A lone phenylalanine, set among leucines in a loop near the amino terminus, stands out in this site on an FAD-binding oxidoreductase from Larkinella. It belongs to a largely hydrophobic stretch of the target, while other parts of the site offer tyrosines and lysines.

Target sequence: MLKGFLLSLSLLMVIGVSEAQTVASGSRYPLTYKKRQILVGKGGGFTGASTVYYLLENGYLYRKTGTDSLFTPLGKQPAATTRRLFKELENNCRIKTTPFDHPGNTYQFVGWKKNEREYRVTWGASGQTVPPAFRTFYNSFMKLVPASGREE

The starting design is a helical minibinder of 82 residues: SQPPLTPEQRAALREIRRQHREELRAEGIDPDALAASGDEADALPEYFLKQIKEARGGKPLSDQEVAYYMDLIQQLIDEEAQ

The two are predicted to dock like this:
């Protein structure tokens, strides 16, 4: 019996790897992803520039800088690492029930998003102390990003 | 600014989804239950990437190639969820 997989392989060549190289300078996938995402970022200063990392529940990591409309793919993270980070943010940081929004001239934040629901904790203001678990989480999350790829 | 799927791309992606659903049934997994639970949104893209990799003789996909194919299959998933 001829398998549909063989016919699909022929059809997949129509989709084309060369188009992937031409248009894949960035992605919109985090915008349409329906399950949970972790957001970790920083911004501010005289330019107002920001850098934000997006870890999707399926383990794919992205970066978006400034006003760019597209996300830079950074690869798939291990499933165990991804599950641990979601548990830390939800259960240890308790982000869904811990409001804190005190940006300074420069700021850092962590966030949790699913569809239209988003929780974000932002710090940087002098004299406003973020609950320590969020700073610990920020540092733990940033270990996913190589030091040379972490732009200031 | 991702362009809409072409008719040819949509047909190819629908065929991939049909094959995935056929394989799920052969494994005793109800594809409609998988879709209703939202688990198809993760499973189908991984199946698609596997098919692409096999068509390429097993060569790894770059992060840019993965992102391109993920954007394509996600468009189909969103269309079929309507």
């Amino acid at each position: 019996m001829l398998k549909g997989f063989l016919l699909s392989l022929s059809l997949l060549m129509v989709i084309g790897v060369s188009e992937a190289q031409t248009v894949a300078s960035g992605s919109r996938y985090p915008l349409t992803y329906k399950k949970r995402q972790i957001l970790v970022g920083k911004g501010g200063g005289f330019t107002g520039a920001s850098t934000v990392y997006y870890l999707l529940e399926n383990g794919y990591l992205y970066r978006k800088t400034g006003t760019d409309s597209l996300f830079t793919p950074l690869g798939k993270q291990p499933a165990a690492t991804t599950r641990r980070l979601f548990k830390e943010l939800e259960n240890n940081c308790r982000i869904k029930t811990t409001p804190f929004d005190h940006p300074g001239n420069t700021y850092q934040f962590v966030g949790w998003k699913k569809n239209e629901r988003e929780y974000r904790v932002t710090w940087g203001a002098s004299g406003q102390t973020v609950p320590p678990a969020f700073r610990t989480f920020y540092n733990s999350f940033m270990k996913l990003v190589p030091a040379s790829g972490r732009e200031e | 600014s991702q362009p809409p799927l072409t008719p040819e791309q949509r047909a190819a992606l629908r065929e991939i989804r049909r094959q995935h659903r056929e394989e799920l049934r052969a494994e005793g997994i109800d594809p409609d239950a998988l879709a209703a639970s939202g688990d198809e949104a993760d499973a189908l893209p991984e199946y698609f990437l596997k098919q692409i990799k096999e068509a390429r003789g097993g060569k790894p996909l770059s992060d840019q190639e993965v992102a391109y194919y993920m954007d394509l299959i996600q468009q189909l998933i969103d269309e079929e969820a309507q």

All structures and binding effects described here are computed rather than measured. Each candidate carries one replacement and is compared with the incumbent, the best design so far. The first incumbent is the starting design, which cannot be placed on the target with confidence.

## Candidate 1: position 48

With tyrosine in place of the binder's Phe48, predicted affinity for the target falls. The replacement adds a hydroxyl to an aromatic ring in helix 3. Neither design has a reliable pose, so contacts cannot explain the loss, and phenylalanine stays.

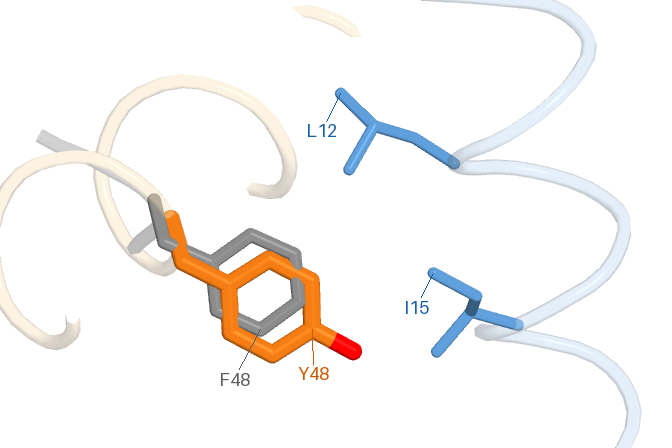
Tyrosine (orange) in place of Phe48 (gray), with target residues Leu12 and Ile15 in blue. Here and below, any dashes link polar atoms that lie close in one sampled model; the description keeps to bonds found in a majority of the models.

## Candidate 2: position 67

Computed affinity with threonine in place of the binder's Ala67 turns out lower. Threonine branches at its beta carbon and generally suits a helix less well than alanine, which may matter here in helix 4. With both poses uncertain, this remains conjecture.

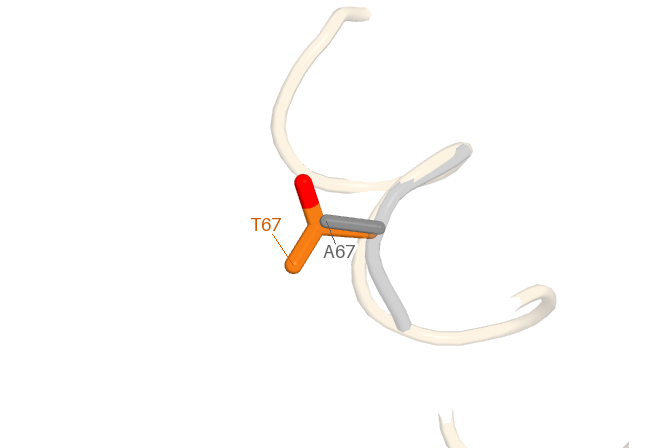
Threonine in place of Ala67, with the old binder laid onto the new pose and no target residue near enough to draw.

## Candidate 3: position 68

The binder with arginine in place of Tyr68 is predicted to engage the target less strongly than the incumbent does. A flexible, positively charged side chain replaces a ring in helix 4, but there is no trustworthy pose from which to read the cause. The starting design stands.

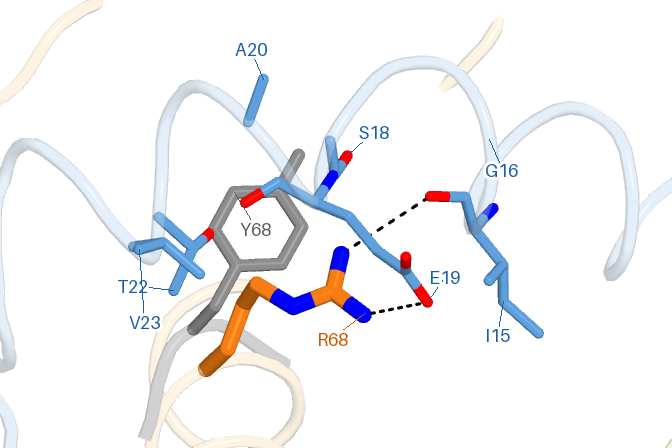
Arginine in place of Tyr68, with target residues including Ile15, Glu19 and Val23.

## Candidate 4: position 47

Given phenylalanine in place of Tyr47, the binder is expected to hold the target more tightly. The complex now has a credible pose, although the new ring in helix 3 makes no consistent target contact at this stage. Losing the hydroxyl may suit nonpolar surroundings, but no direct interaction explains the gain. This candidate becomes the incumbent.

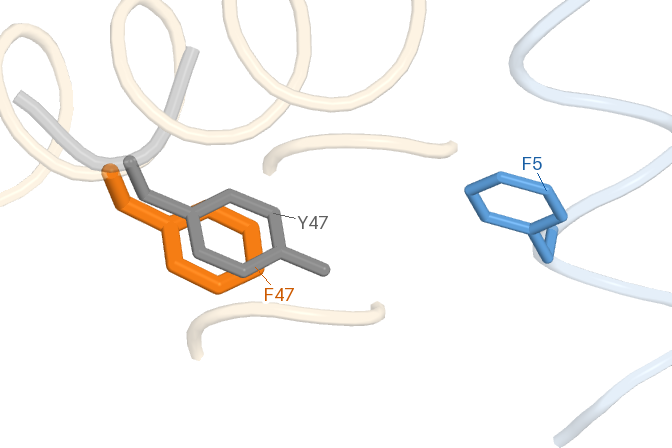
Phenylalanine in place of Tyr47, with the target's Phe5.

## Candidate 5: position 42

Against the target, the form with alanine in place of Asp42 is predicted to perform worse than the incumbent. This helix 3 aspartate forms hydrogen bonds to the target's Tyr33 and Asn58 and a salt bridge with its Lys35. Alanine's methyl group can supply none of these, and the pose becomes uncertain, suggesting that the carboxylate helps locate the binder. Aspartate is retained.

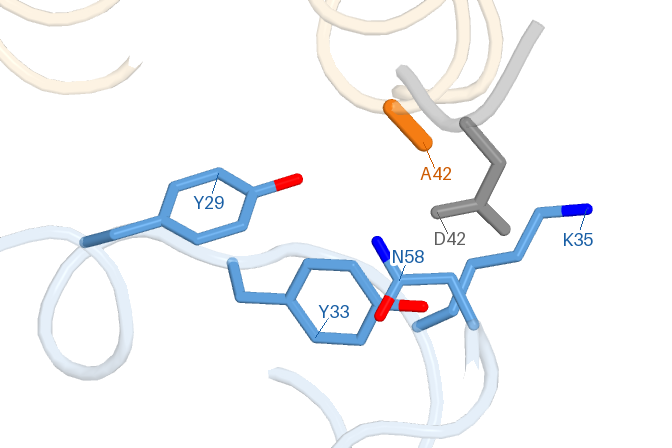
Alanine in place of Asp42, with the target's Tyr29, Tyr33, Lys35 and Asn58.

## Candidate 6: position 68

Putting lysine in place of the binder's Tyr68 leaves modelled affinity about the same. The tyrosine hydrogen-bonds to the backbone of the target's Ile15 and rests against its Glu19, whereas lysine lies against its Ser18.

The pose also moves. Binder residues Phe48 and Tyr69 leave the target's Ile15, and binder Gln64 leaves its Val23. Meanwhile the binder's Glu8, Gln9 and Ala12 meet the target's Met13, Val17 and Ser10, respectively. Gains and losses appear to cancel, and the replacement is not adopted.

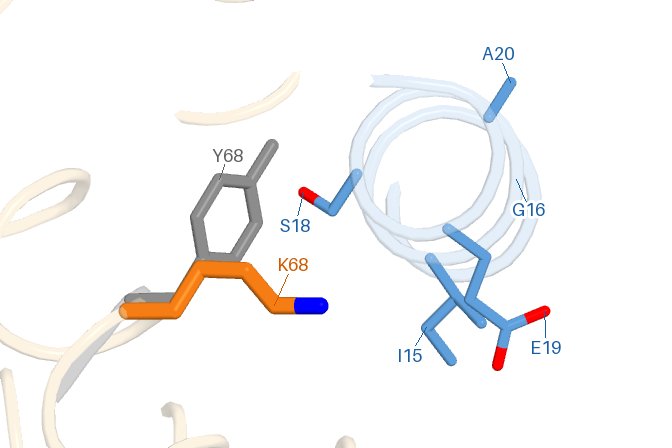
Lysine in place of Tyr68, with target residues including Ile15, Ser18 and Glu19.

## Candidate 7: position 15

With aspartate in place of the binder's Glu15, predicted affinity stays roughly where it was. The glutamate, in helix 1, only grazes the target's Leu11, and the shorter aspartate has no lasting contact. The charge is preserved and there is probably little packing to lose. The incumbent is unchanged.

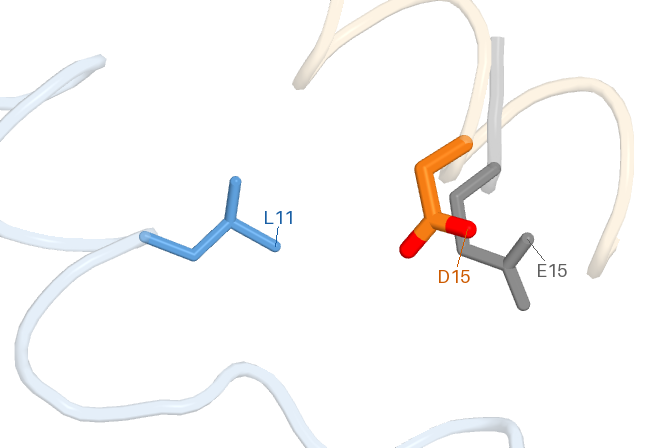
Aspartate in place of Glu15, with the target's Leu11.

## Candidate 8: position 70

Modelled affinity with glutamine in place of the binder's Met70 comes out lower. From helix 4, methionine lies against the target's Tyr29 and Tyr60. Glutamine has a similar length but ends in a polar amide, and with it the binder loses its well-defined pose. These rings seem to prefer a nonpolar partner, and the candidate is dropped.

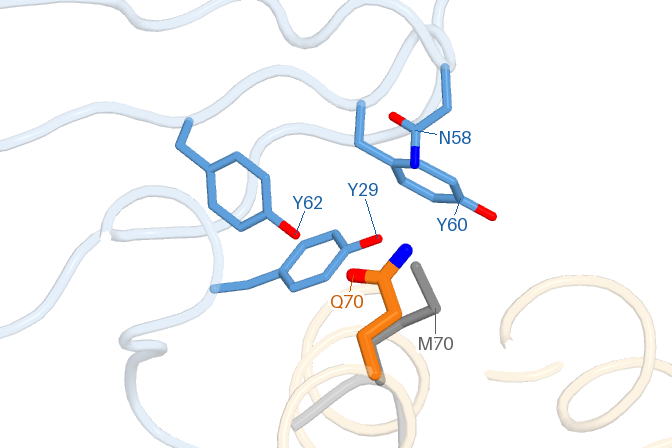
Glutamine in place of Met70, with the target's Tyr29, Asn58, Tyr60 and Tyr62.

## Candidate 9: position 70

The binder with leucine in place of Met70 is predicted to engage the target far more strongly than the incumbent does. Leucine meets the same target residues, Tyr29 and Tyr60, so the gain presumably lies in the quality of the fit. It is branched and less flexible than methionine, and may settle against the rings while giving up less freedom of movement. Leu70 joins Phe47 in the new incumbent.

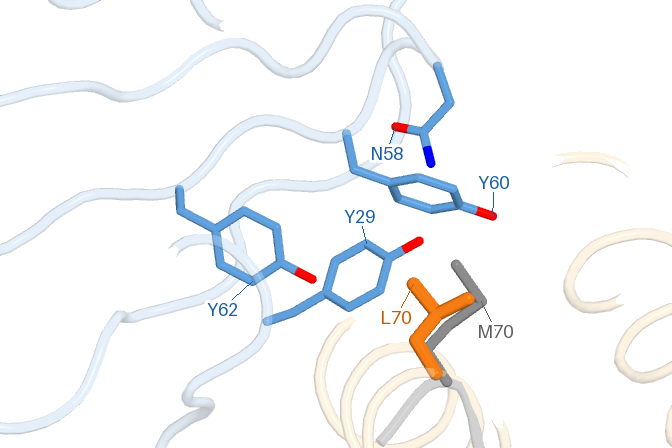
Leucine in place of Met70, with the target's Tyr29, Asn58, Tyr60 and Tyr62.

## Candidate 10: position 48

Given isoleucine in place of Phe48, the binder is expected to bind more tightly. The phenylalanine rests on the target's Ile15, which isoleucine merely brushes. Elsewhere, however, the binder's Ala12, Leu13 and Tyr69 gain packing against the target's Val14, Ile15 and Gly16, respectively.

Binder residues Glu8 and Ala55 lose packing against the target's Val14 and Leu12, and binder Glu65 is no longer near the like-charged target Glu19. The smaller side chain may let neighboring surfaces fit better while easing a repulsion. Ile48 is carried forward.

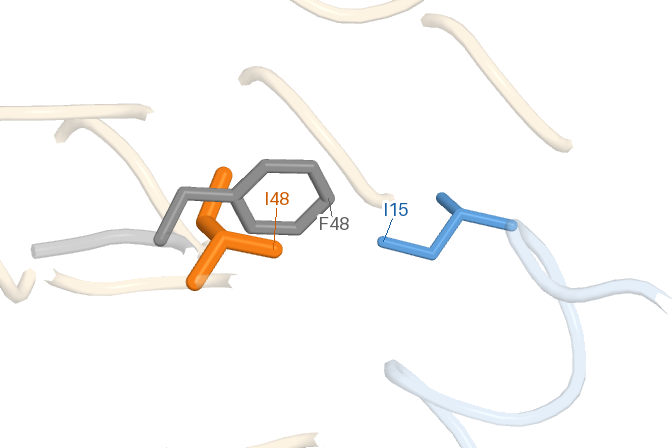
Isoleucine in place of Phe48, with the target's Ile15.

## Candidate 11: position 56

The form with lysine in place of the binder's Arg56 performs worse than the incumbent in the prediction. Both side chains are positive, and neither keeps a steady hold on the target from this helix 3 position. The contacts leave the loss unexplained, and arginine stays.

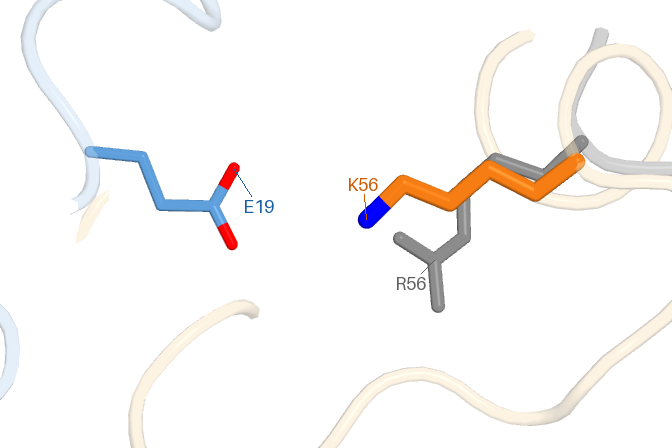
Lysine in place of Arg56, with the target's Glu19.

## Candidate 12: position 70

Putting phenylalanine in place of the binder's Leu70 severely compromises predicted affinity. The ring still meets the target's Tyr29 and Tyr60, but the binder's Tyr69, Asp71 and Leu72 lose their packing against the target's Gly16, Tyr29 and Ile15, respectively. A bulky, rigid side chain probably props this part of helix 4 away from the surface. Hydrophobicity alone appears insufficient, and leucine is kept.

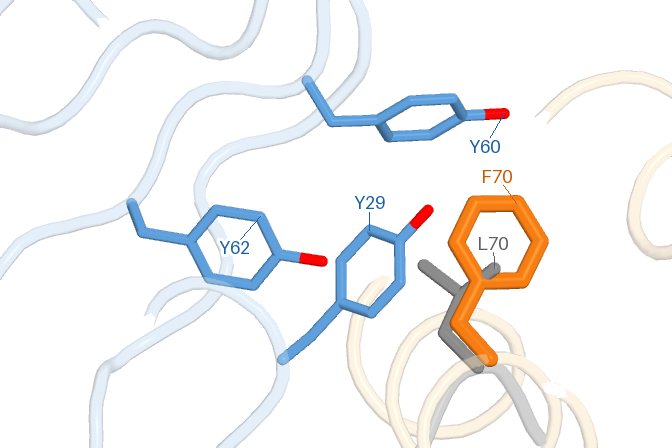
Phenylalanine in place of the binder's Leu70, with the target's Tyr29, Tyr60 and Tyr62.

## Candidate 13: position 55

With threonine in place of the binder's Ala55, computed affinity is essentially unchanged. The alanine, in helix 3, skims the target's Leu9 and Leu12, while threonine sits more fully against Leu9 alone. This small exchange apparently brings no net benefit, so the incumbent stands.

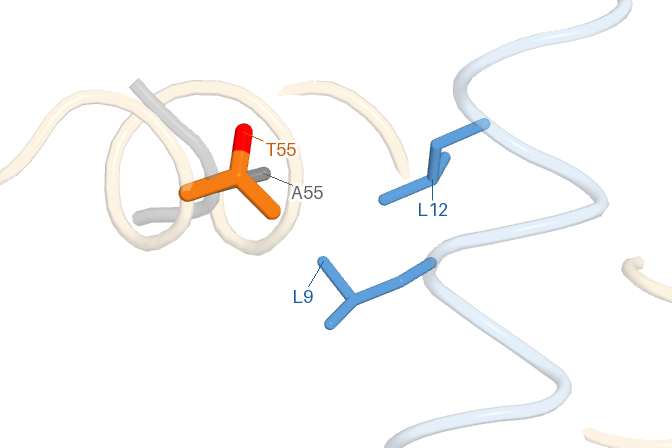
Threonine in place of Ala55, with the target's Leu9 and Leu12.

## Candidate 14: position 69

Predicted affinity with leucine in place of the binder's Tyr69 turns out lower. The helix 4 tyrosine spans the target's Ile15 and Gly16, but leucine reaches only Ile15. The binder shifts, and its Ala12, Leu13 and Asp71 lose packing against the target's Val14, Ile15 and Tyr29, respectively. The broad ring may steady the wider interface, and it is retained.

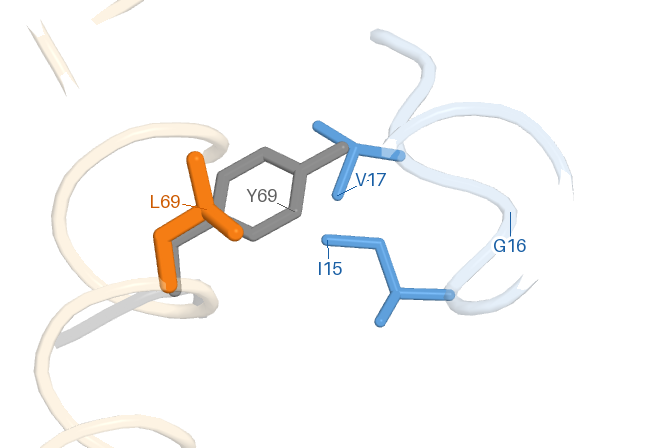
Leucine in place of Tyr69, with the target's Ile15, Gly16 and Val17.

## Candidate 15: position 49

The binder with glutamine in place of Leu49 is predicted to engage the target far less strongly than the incumbent does. Leucine, in helix 3, makes only glancing contact with the target's Tyr60, and glutamine forms a hydrogen bond to it. Yet the binder's Ala12 leaves the target's Val14, and binder Tyr68 loses its hydrogen bond to the backbone of target Ile15. Leucine may support the arrangement of the binder's helices, a role for which the new bond would not compensate. It stays.

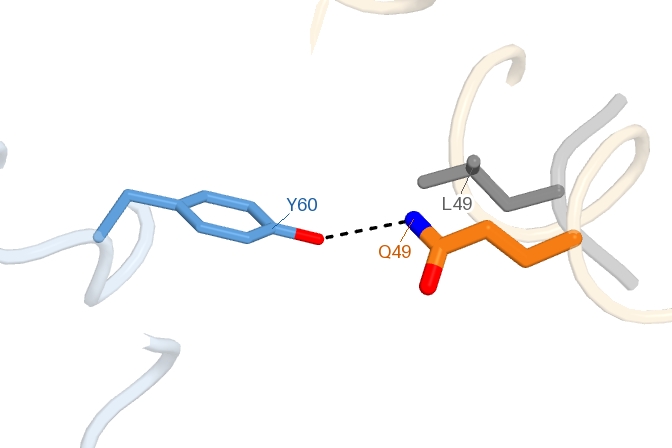
Glutamine in place of Leu49, with the target's Tyr60.

## Candidate 16: position 47

Given valine in place of Phe47, the binder is expected to bind much less tightly. In the present incumbent, this phenylalanine nestles against the target's Phe5 and Leu7. With valine, no dependable pose remains. Valine is nonpolar but probably too short to fill the space, and since tyrosine also fares worse than phenylalanine, the position seems to favor a large ring without a hydroxyl. The replacement is discarded.

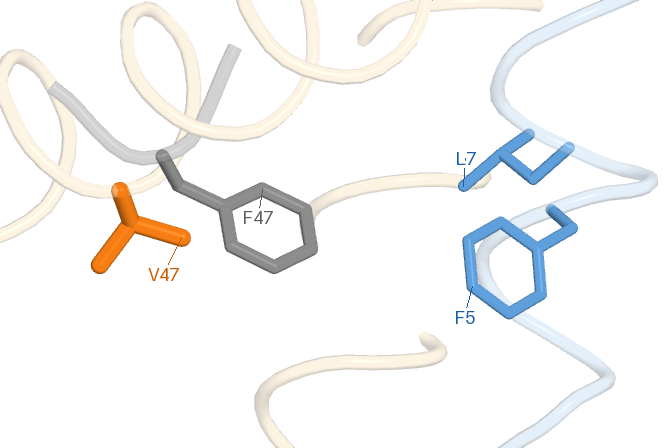
Valine in place of Phe47, with the target's Phe5 and Leu7.

## The resulting design

The best design carries phenylalanine in place of Tyr47, isoleucine in place of Phe48 and leucine in place of Met70. It is predicted to bind far better than the starting design, and its interface is modelled with confidence.

Final sequence: SQPPLTPEQRAALREIRRQHREELRAEGIDPDALAASGDEADALPEFILKQIKEARGGKPLSDQEVAYYLDLIQQLIDEEAQ

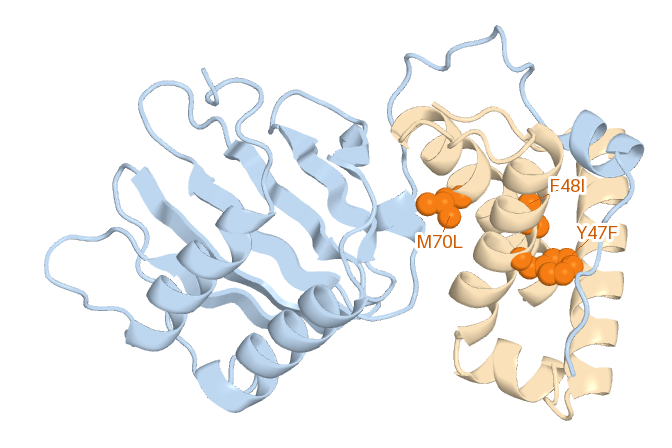
The final complex, with the target pale blue, the binder pale orange and the side chains that differ from the start as orange spheres.

The predictions favor a binder that meets this target's nonpolar surfaces with side chains of matching size. Binder position 70 does best with leucine against the target's Tyr29 and Tyr60, and position 47 with phenylalanine against its Phe5 and Leu7. Around the target's Ile15 and Gly16, the preferred combination is a compact isoleucine at binder position 48 and a broad tyrosine at 69.

Among polar residues, the predictions favor aspartate at binder position 42, facing the target's Tyr33, Lys35 and Asn58. The final model also pairs the binder's Asp39 and Glu46 with the target's Lys35 and Lys76, and hydrogen-bonds binder Gln51 to the target backbone at Phe5 and Leu7, although no candidate tests these interactions. Binder positions 15 and 55 tolerate the modest changes tried, and 68 accepts lysine with a shift in pose.

The predictions argue against glutamine at binder position 49 or 70, a bulky ring at 70, smaller aliphatic side chains at 47 or 69, lysine at 56, and removal of the carboxylate at 42. Overall, they favor side chains that fit their own site while leaving the rest of the interface well seated.